# Tuning an antibody Fv against a FeoA-like protein

A leucine near the target's N terminus reaches between the antibody's two variable domains and touches both VH and VL. It belongs to a ferrous iron transporter FeoA-like domain-containing protein from Thermofilaceae, and the sequence used here may be a single domain of that protein.

Target sequence: MALSNRIPLLFAKPGSRVKVISFEGGRGSMRRLFELGVVPGEELRVVFNNAGPIVVERSGTRIAIGRGLAARIIVEVIE

Starting Fv: VH: EVQLQQSGTVLARPGTSVKMSCKASGYNFTKYSIHWVKQRPGQGLEWIGSIFPYYGYLNYKQKFKGKAKLTAVTSASTAYMEVNSLTNEDSAVYYCTRDDSSEDREYWGQGTLVTVSA VL: DIQMTQTTSSLSASLGDRVTIGCRASQDIGNDLNWYQQKPDGAVRLLIYYTDNLASGVPSRFSGSGSGTHFSLTISNLEQEDIGTYFCHQSYGLRTTFGSGTKLEIK

The predicted pose of the binder on its target:
Amino acid sequence: MALSNRIPLLFAKPGSRVKVISFEGGRGSMRRLFELGVVPGEELRVVFNNAGPIVVERSGTRIAIGRGLAARIIVEVIE
Amino acid sequence: EVQLQQSGTVLARPGTSVKMSCKASGYNFTKYSIHWVKQRPGQGLEWIGSIFPYYGYLNYKQKFKGKAKLTAVTSASTAYMEVNSLTNEDSAVYYCTRDDSSEDREYWGQGTLVTVSA
Amino acid sequence: DIQMTQTTSSLSASLGDRVTIGCRASQDIGNDLNWYQQKPDGAVRLLIYYTDNLASGVPSRFSGSGSGTHFSLTISNLEQEDIGTYFCHQSYGLRTTFGSGTKLEIK
């Protein structure tokens, strides 16, 4: 990870497995992400990523994340 | 064996552009980011930017936006960097490097020397 | 961008010495701090990642420590092959930064 494989969640493609690393945003964004269970260390599977919200799966539960918020979630691609 | 083979030395004139290559072998080219690093003679390492081919994600250090252009041709497993409007400040060795998925090893190209002179 | 400061630009030590190289970040970067070695011939390799993890093939006489904004690289039992320049590097977020480097010479 020294020269990282990190992207904004907004860029992740369906079928990708990613790990949440950090957030680019203020406390409000962090609170919303925490409430959704999207926290550093959490693994997500990208289900949909087209023109609308990004749909991810976290431990079998699907979560819709707006594109503005998804642009601020930094993930590492693990698959 | 993972290898990054960079193109040869370039002697260039001020105001022109140079496009250098980084040919990858031994792994799935699109699944890893390629990073580019600049080092002027006697100076430290400076990160330029990266390209993540599978995701089409480009990331540049601010000072290099508009100065450097990163592209990739997946069918040729080759990443490219073009540096425009060359000045003496662009004389450097340019490295490409691949991120290690396990974080315990990185692969570096041998570097491309660019010399800009009148 | 996050600035990485290595206040010592060069350092001389004797074979067998213990050497410590410091690095400071302009903001809290957690443990996303790495160390690189550049040999005199120009070859660059990763030594330490995520503050204190040894990269593949790196001798155990290298170690890292720190967190937040203050970090260090320690080389114990210095050997001739350790001549080179040592760079800290932050990988916090999407854009990374190298420190200015510390040149290590054997006297």
């Amino acid at each position: 990870m020294a020269l990282s494989n990190r992207i904004p969640l907004l860029f992740a493609k369906p079928g990708s497995r990613v790990k949440v690393i950090s957030f680019e945003g203020g406390r409000g964004s962090m609170r919303r992400l925490f409430e959704l269970g999207v926290v550093p260390g959490e693994e997500l599977r990208v289900v949909f990523n087209n023109a609308g919200p990004i749909v991810v799966e976290r431990s079998g539960t699907r979560i819709a994340i707006g594109r503005g918020l998804a642009a601020r979630i930094i993930v590492e691609v693990i698959e | 064996e993972v290898q990054l083979q960079q193109s040869g030395t370039v002697l260039a004139r001020p105001g022109t552009s140079v496009k250098m290559s980084c040919k990858a072998s031994g792994y799935n080219f699109t699944k890893y980011s390629i990073h580019w690093v600049k080092q002027r003679p006697g100076q430290g390492l400076e990160w330029i930017g990266s390209i993540f081919p599978y995701y089409g994600y480009l990331n540049y250090k601010q000072k290099f936006k508009g100065k450097a252009k990163l592209t990739a041709v997946t069918s040729a497993s080759t990443a490219y960097m073009e540096v425009n409007s060359l000045t003496n400040e662009d004389s450097a060795v340019y490295y490409c490097t691949r991120d290690d998925s396990s974080e315990d090893r990185e692969y570096w190209g041998q570097g491309t020397l660019v010399t800009v002179s009148a | 961008d996050i600035q990485m400061t290595q206040t010592t630009s060069s350092l001389s030590a004797s074979l067998g010495d213990r050497v410590t190289i410091g690095c400071r970040a302009s903001q809290d970067i957690g443990n996303d701090l790495n160390w690189y070695q550049q040999k005199p011939d120009g070859a660059v390799r990763l030594l330490i990642y995520y503050t204190d993890n040894l990269a593949s093939g790196v001798p155990s006489r290298f170690s890292g420590s720190g967190s937040g904004t203050h970090f260090s690289l320690t080389i114990s039992n210095l050997e001739q092959e350790d001549i080179g320049t040592y760079f800290c590097h932050q990988s916090y977020g999407l854009r990374t930064t190298f420190g200015s480097g510390t040149k290590l010479e054997i006297k």

All structures are models, and computation rather than measurement decides whether a substitution strengthens binding, weakens it or leaves it alone. Numbering runs sequentially along each chain instead of following an antibody scheme. Antibody residues carry VH or VL, and all others belong to the target. Each mutant is built on the best design so far, called the template, and compared with it.

Mutant 1. VH Tyr54 in CDR-H2 rests against the target's Lys13, while VH Asp100 in CDR-H3 grazes Met1. What follows from changing VH tyrosine 54 to valine and VH aspartate 100 to threonine? Prediction: The modelled interface deteriorates, and the starting design remains the template. No reliable binding arrangement emerges, so new contacts cannot be read. Valine may be too short to cover Lys13, but either substitution could be responsible.

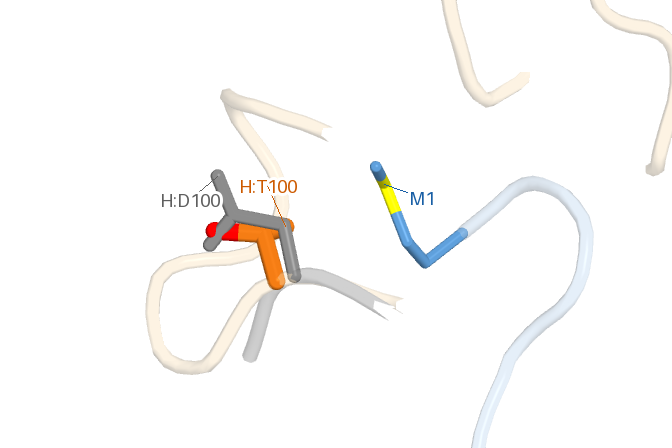
VH aspartate 100 to threonine beside Met1, with the old side chain gray, the new one orange and the target residue blue. Each close-up shows one of several predicted models, with close polar atoms joined by dashes; the discussion ignores those that don't recur across predictions.

Mutant 2. VL Asn53 in CDR-L2 has no consistent contact with the target. Does changing VL asparagine 53 to arginine matter? Prediction: It is expected to help, and this mutant becomes the template. The arginine finds no lasting partner either, so the contacts leave the gain unexplained.

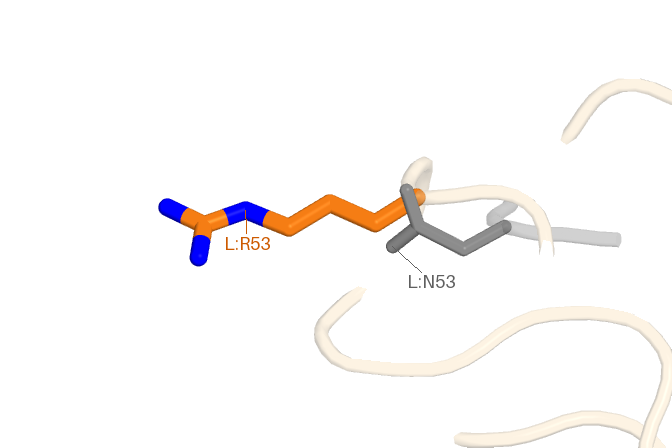
VL asparagine 53 to arginine, with no target residue near enough to draw.

Mutant 3. VH Thr97 in CDR-H3 brushes Leu3, and VL Ser91 in CDR-L3 lies against Ala2 while its backbone hydrogen-bonds to Arg6. How does the site respond to VH threonine 97 to phenylalanine with VL serine 91 to arginine? Prediction: Predicted affinity decreases sharply, and neither substitution is kept. The complex cannot be modelled with confidence. Both new side chains are much larger, and one or both probably crowd the space that receives the target's N terminus.

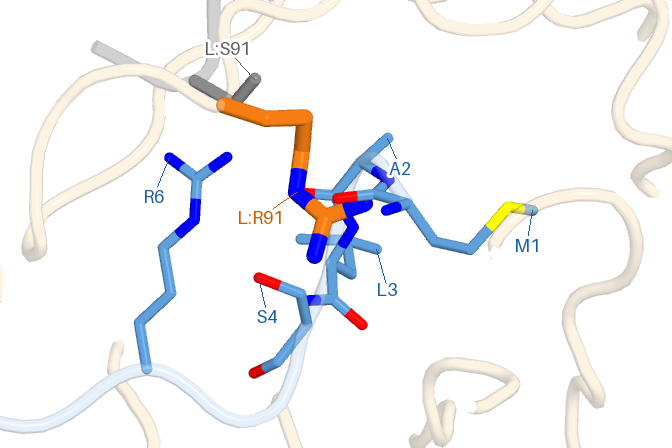
VL serine 91 to arginine, overlaid on the template's pose, with Met1 through Ser4 and Arg6.

Mutant 4. VL Gly30 in CDR-L1 makes no persistent contact with the target. What does VL glycine 30 to arginine do? Prediction: Predicted affinity increases, and the substitution joins the template. The arginine has no stable contact of its own, but VL Leu46 now meets Ala2 and VL Tyr92 meets Ser22. The benefit may be indirect, through a small adjustment in how VL sits.

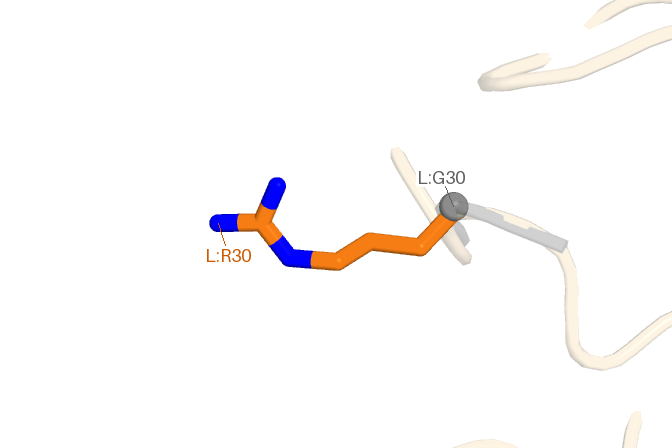
VL glycine 30 to arginine, with no target residue within drawing range.

Mutant 5. VH Phe52 in CDR-H2 covers Asn5, Ile7 and Val77, and VL Leu94 in CDR-L3 nestles among Arg6, Ile7, Pro8 and Ile74. What comes of VH phenylalanine 52 to alanine plus VL leucine 94 to valine? Prediction: The pair is expected to hurt badly, so the template stands. VH Ala52 only skims Asn5 and Ile7, and VL Val94 retains just Ile74. New hydrogen bonds form elsewhere to Asn5 and Leu3, but VH Tyr55 loses its bond to Ser16. The likely cost is reduced hydrophobic coverage of the target's strands, though each substitution's share is unknown.

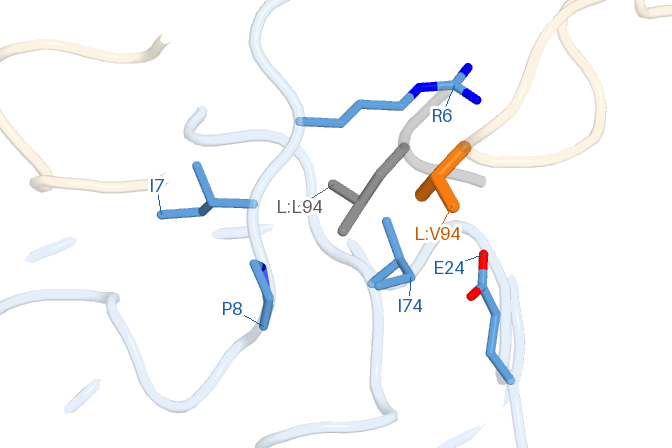
VL leucine 94 to valine, with Arg6, Ile7, Pro8, Glu24 and Ile74.

Mutant 6. VH Tyr32 in CDR-H1 lightly touches Asn5. VH Asp99 in CDR-H3 lies along Met1, Leu3 and Ser4, close to the similarly charged Glu76. What is the effect of VH tyrosine 32 to serine and VH aspartate 99 to alanine? Prediction: Predicted affinity is essentially unchanged, and the template is retained. VH Ser32 still grazes Asn5, VH Ala99 keeps only Leu3, and VL Tyr92 leaves Ser22. Relief of charge repulsion may offset the lost packing.

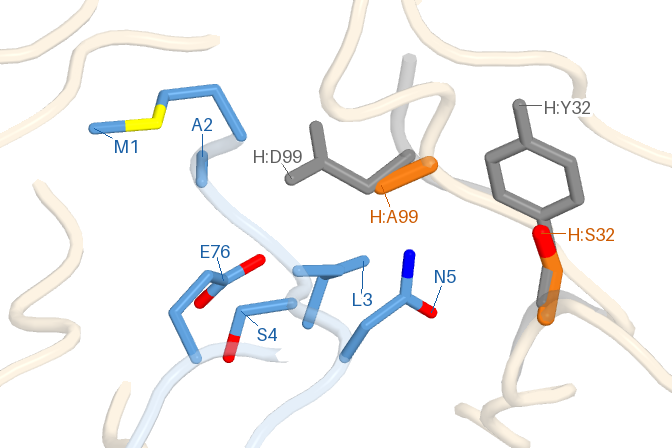
VH aspartate 99 to alanine and VH tyrosine 32 to serine, with Met1 through Asn5 and Glu76.

Mutant 7. In the template, VH Tyr54 holds Lys13 by both packing and a backbone hydrogen bond, and the backbone of VL Gly93 in CDR-L3 bonds to Arg6. How do VH tyrosine 54 to asparagine and VL glycine 93 to asparagine fare? Prediction: The modelled interface deteriorates severely, and both are dropped. VH Asn54 keeps the backbone bond without the packing, while VL Asn93 gives up Arg6 and merely brushes Glu24. The salt bridge from VL Asp32 to Arg6 also disappears. Glycine may permit a loop shape suited to Arg6, although the missing aromatic ring could also contribute.

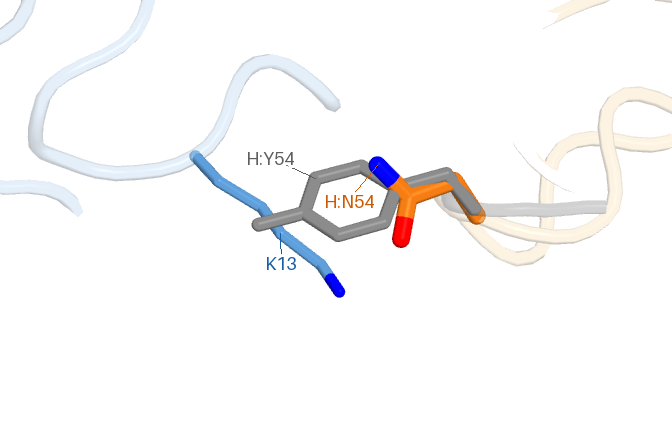
VH tyrosine 54 to asparagine beside Lys13.

Mutant 8. VL Asn34 in CDR-L1 touches Ala2, and VL His89 in CDR-L3 touches Ala2 and Leu3. What happens with VL asparagine 34 to lysine and VL histidine 89 to valine? Prediction: A large decrease in predicted affinity leaves the template as it is. The model settles on no dependable pose. Plausibly, lysine buries a charge in a tight space, or valine removes part of the wall around Leu3.

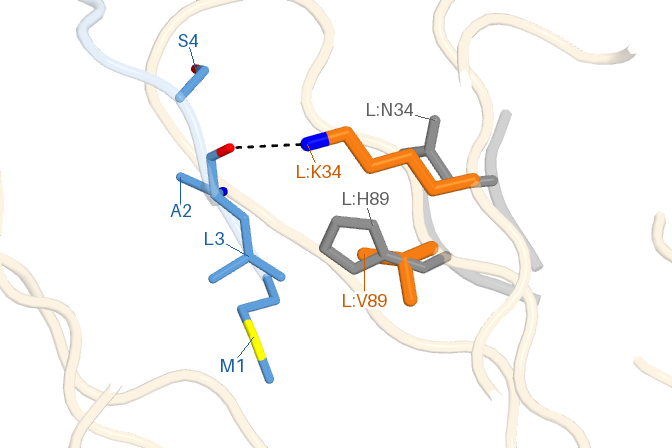
VL asparagine 34 to lysine and VL histidine 89 to valine, with Met1 through Ser4.

Mutant 9. VH Glu106 in CDR-H3 sits against Leu3 and hydrogen-bonds to its backbone. Where does VH glutamate 106 to tyrosine lead? Prediction: This single substitution is expected to hurt greatly and is not adopted. The tyrosine fails to engage the target, and VL Ser91 loses its packing against Ala2. A carboxylate is a good acceptor for an exposed backbone NH, and the bulky ring probably cannot reproduce that geometry.

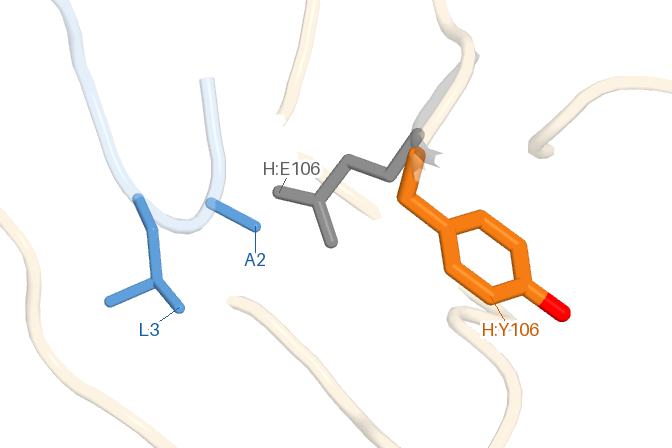
VH glutamate 106 to tyrosine, with Ala2 and Leu3.

Mutant 10. VH Ser33 in CDR-H1 makes a backbone hydrogen bond to Asn5, and VL Leu94 contacts Arg6, Ile7, Pro8 and Ile74. What about VH serine 33 to valine with VL leucine 94 to isoleucine? Prediction: Predicted affinity decreases, and the template stays. VL Ile94 keeps the same partners, but VH Val33 touches Asn5 without the hydrogen bond. VH His35 switches from Leu3 and Ser4 to Met1, and VH Thr97 loses Leu3. This suggests that the target's N terminus slips into a less favorable position.

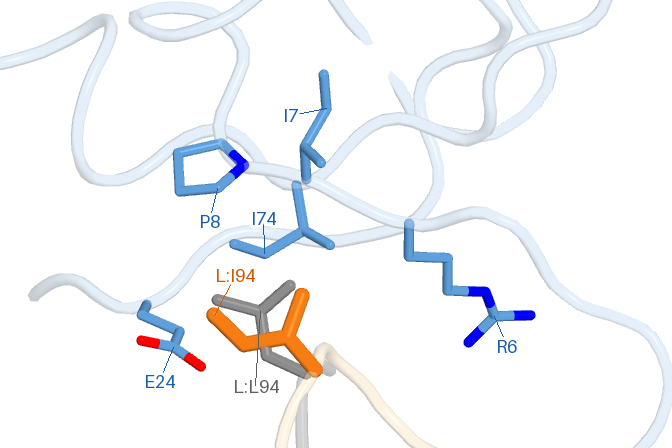
VL leucine 94 to isoleucine, with Arg6, Ile7, Pro8, Glu24 and Ile74.

Mutant 11. VH Tyr54 lies against the positive Lys13, and VH Asp99 contacts Met1, Leu3 and Ser4 near the negative Glu76. What results from VH tyrosine 54 to glutamate and VH aspartate 99 to threonine? Prediction: The modelled interface deteriorates, so the mutant is set aside. VH Glu54 keeps the backbone bond and adds a salt bridge to Lys13, while VH Thr99 retains Leu3 and Ser4 without the repulsion. However, the links from VH Tyr55 to Ser16, VH Thr97 to Leu3 and VL Asp32 to Arg6 are lost. Better charge pairing apparently does not repay the lost packing and bonds.

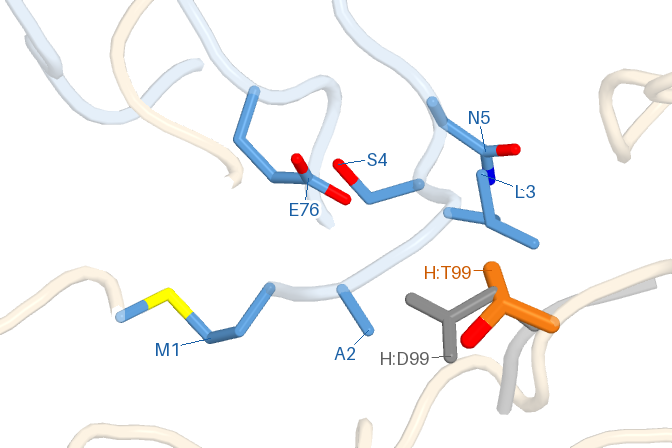
VH aspartate 99 to threonine, with Met1 through Asn5 and Glu76.

Mutant 12. VL Leu94 occupies the patch formed by Arg6, Ile7, Pro8 and Ile74. What does VL leucine 94 to tryptophan do on its own? Prediction: Predicted affinity decreases steeply, and leucine stays. Tryptophan reaches only Pro8 and Ile74, VL Asp32 loses its salt bridge to Arg6, and VH Thr97 parts from Leu3. The rigid indole is probably too large to sit where leucine does.

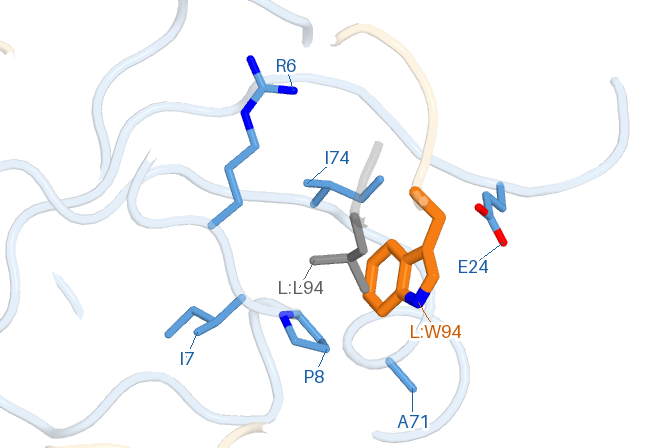
VL leucine 94 to tryptophan, with Arg6, Ile7, Pro8, Glu24, Ala71 and Ile74.

Mutant 13. VH Ser33 bonds through its backbone to Asn5, and VL Tyr92 in CDR-L3 leans on Ser22. How do VH serine 33 to leucine and VL tyrosine 92 to proline affect the complex? Prediction: Together they are expected to hurt substantially, and neither goes forward. There is no trustworthy pose to inspect. Leucine might crowd Asn5, and proline, which lacks a backbone NH, might distort CDR-L3.

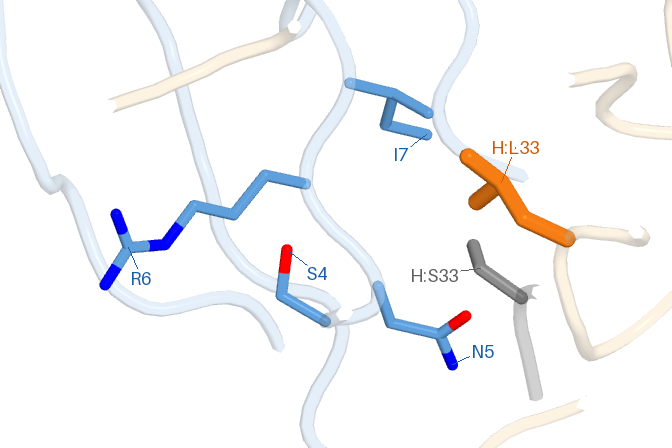
VH serine 33 to leucine, with Ser4, Asn5, Arg6 and Ile7.

Mutant 14. Neither VH Gly56 in CDR-H2 nor VL Ile29 in CDR-L1 touches the target consistently. What follows from VH glycine 56 to aspartate and VL isoleucine 29 to valine? Prediction: The modelled interface improves, and both enter the template. VH Asp56 just grazes Phe11, and VL Val29 has no regular target partner. These contacts neither explain the gain nor show which substitution supplies it.

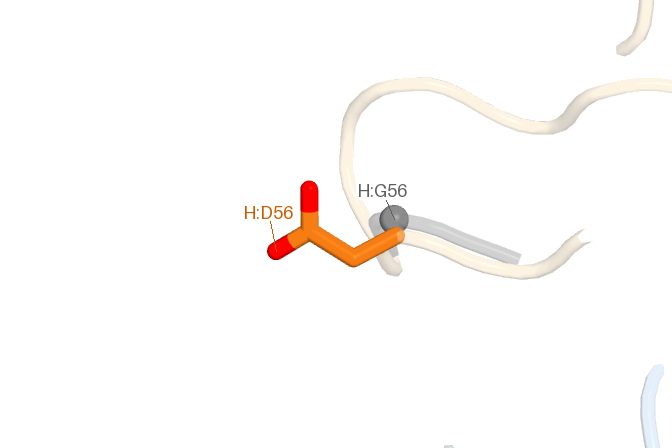
VH glycine 56 to aspartate, with no target residue close enough to be shown.

Mutant 15. VH Tyr32 skims Asn5, while VL Leu94 spans Arg6, Ile7, Pro8 and Ile74. What happens on changing VH tyrosine 32 to leucine and VL leucine 94 to tyrosine? Prediction: The template holds, because predicted affinity decreases. VH Leu32 still skims Asn5, but VL Tyr94 trades Arg6, Ile7 and Pro8 for Glu24, keeping Ile74. VH His35 again moves from Leu3 and Ser4 to Met1, and VH Ser33 loses its bond to Asn5. The tryptophan mutant makes the aromatic ring at VL 94 the likelier cause, though it is not isolated here.

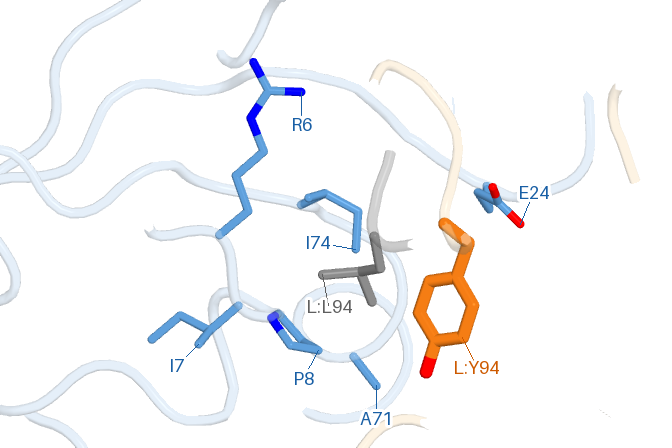
VL leucine 94 to tyrosine, with Arg6, Ile7, Pro8, Glu24, Ala71 and Ile74.

Mutant 16. VL Asp32 in CDR-L1 forms a salt bridge with Arg6, and VL Tyr92 rests on Ser22. What do VL aspartate 32 to tyrosine and VL tyrosine 92 to leucine bring? Prediction: Predicted affinity increases, and both are kept. VL Tyr32 lies against Ile21, the backbone of VL Leu92 hydrogen-bonds to Arg6 and Ser22, and VL Arg30 now bonds to the backbone of Ile21. Closer engagement of this strand seems to outweigh the lost salt bridge, with the credit belonging to the pair.

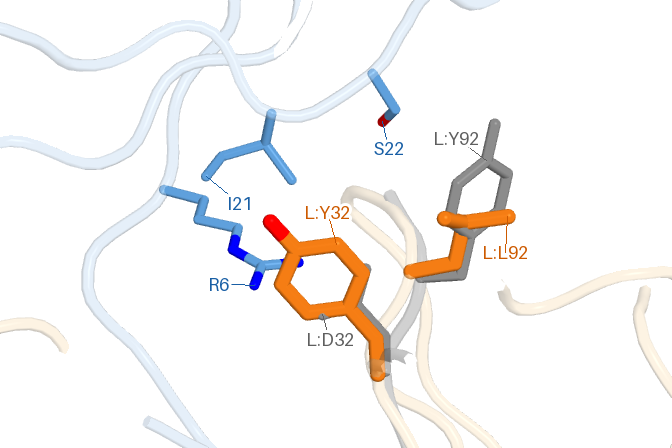
VL tyrosine 92 to leucine and VL aspartate 32 to tyrosine, with Arg6, Ile21 and Ser22.

Mutant 16 is the best design overall, with a confidently modelled interface and predicted affinity far above that of the start. In VH it carries glycine 56 to aspartate. In VL it carries isoleucine 29 to valine, glycine 30 to arginine, aspartate 32 to tyrosine, asparagine 53 to arginine and tyrosine 92 to leucine.

Final Fv: VH: EVQLQQSGTVLARPGTSVKMSCKASGYNFTKYSIHWVKQRPGQGLEWIGSIFPYYDYLNYKQKFKGKAKLTAVTSASTAYMEVNSLTNEDSAVYYCTRDDSSEDREYWGQGTLVTVSA VL: DIQMTQTTSSLSASLGDRVTIGCRASQDVRNYLNWYQQKPDGAVRLLIYYTDRLASGVPSRFSGSGSGTHFSLTISNLEQEDIGTYFCHQSLGLRTTFGSGTKLEIK

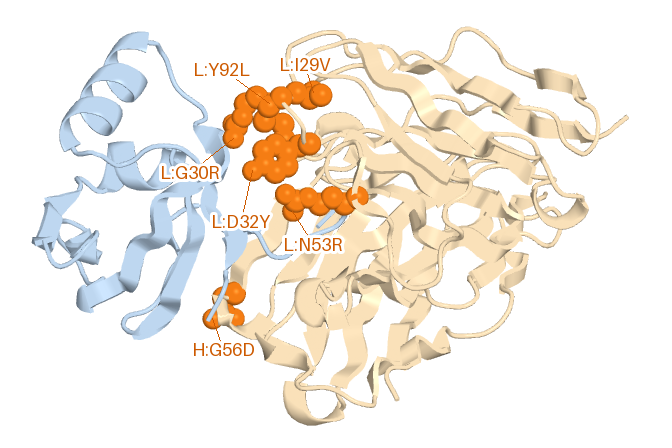
The whole final complex, with the target pale blue, the binder pale orange and the side chains that differ from the start as orange spheres.

Against this target, the predictions favor a snug, partly polar pocket for Ala2 and Leu3. The clearest preference there is the backbone-binding carboxylate of VH Glu106. VH His35 also lines the pocket, and paired substitutions argue for keeping VL His89 and the compact VH Thr97, VL Asn34 and VL Ser91. Along Asn5 to Pro8, the models favor small residues making backbone bonds at VH 33 and VL 93, an aromatic at VH 52 and leucine at VL 94. VH Tyr54, VH Tyr55 and VH Tyr57 extend the aromatic cover over Phe11 to Lys13.

The predicted gains lie at the rim, where VL Arg30, VL Tyr32 and VL Leu92 engage Ile21 and Ser22. VL Arg53 and the pairing of VH Asp56 with VL Val29 are also favored, for reasons the contacts do not show. The predictions argue against adding bulk to the pocket, placing aromatics at VL 94, shrinking the hydrophobic residues over Ile7, and assuming that a salt bridge is worth more than the packing it replaces.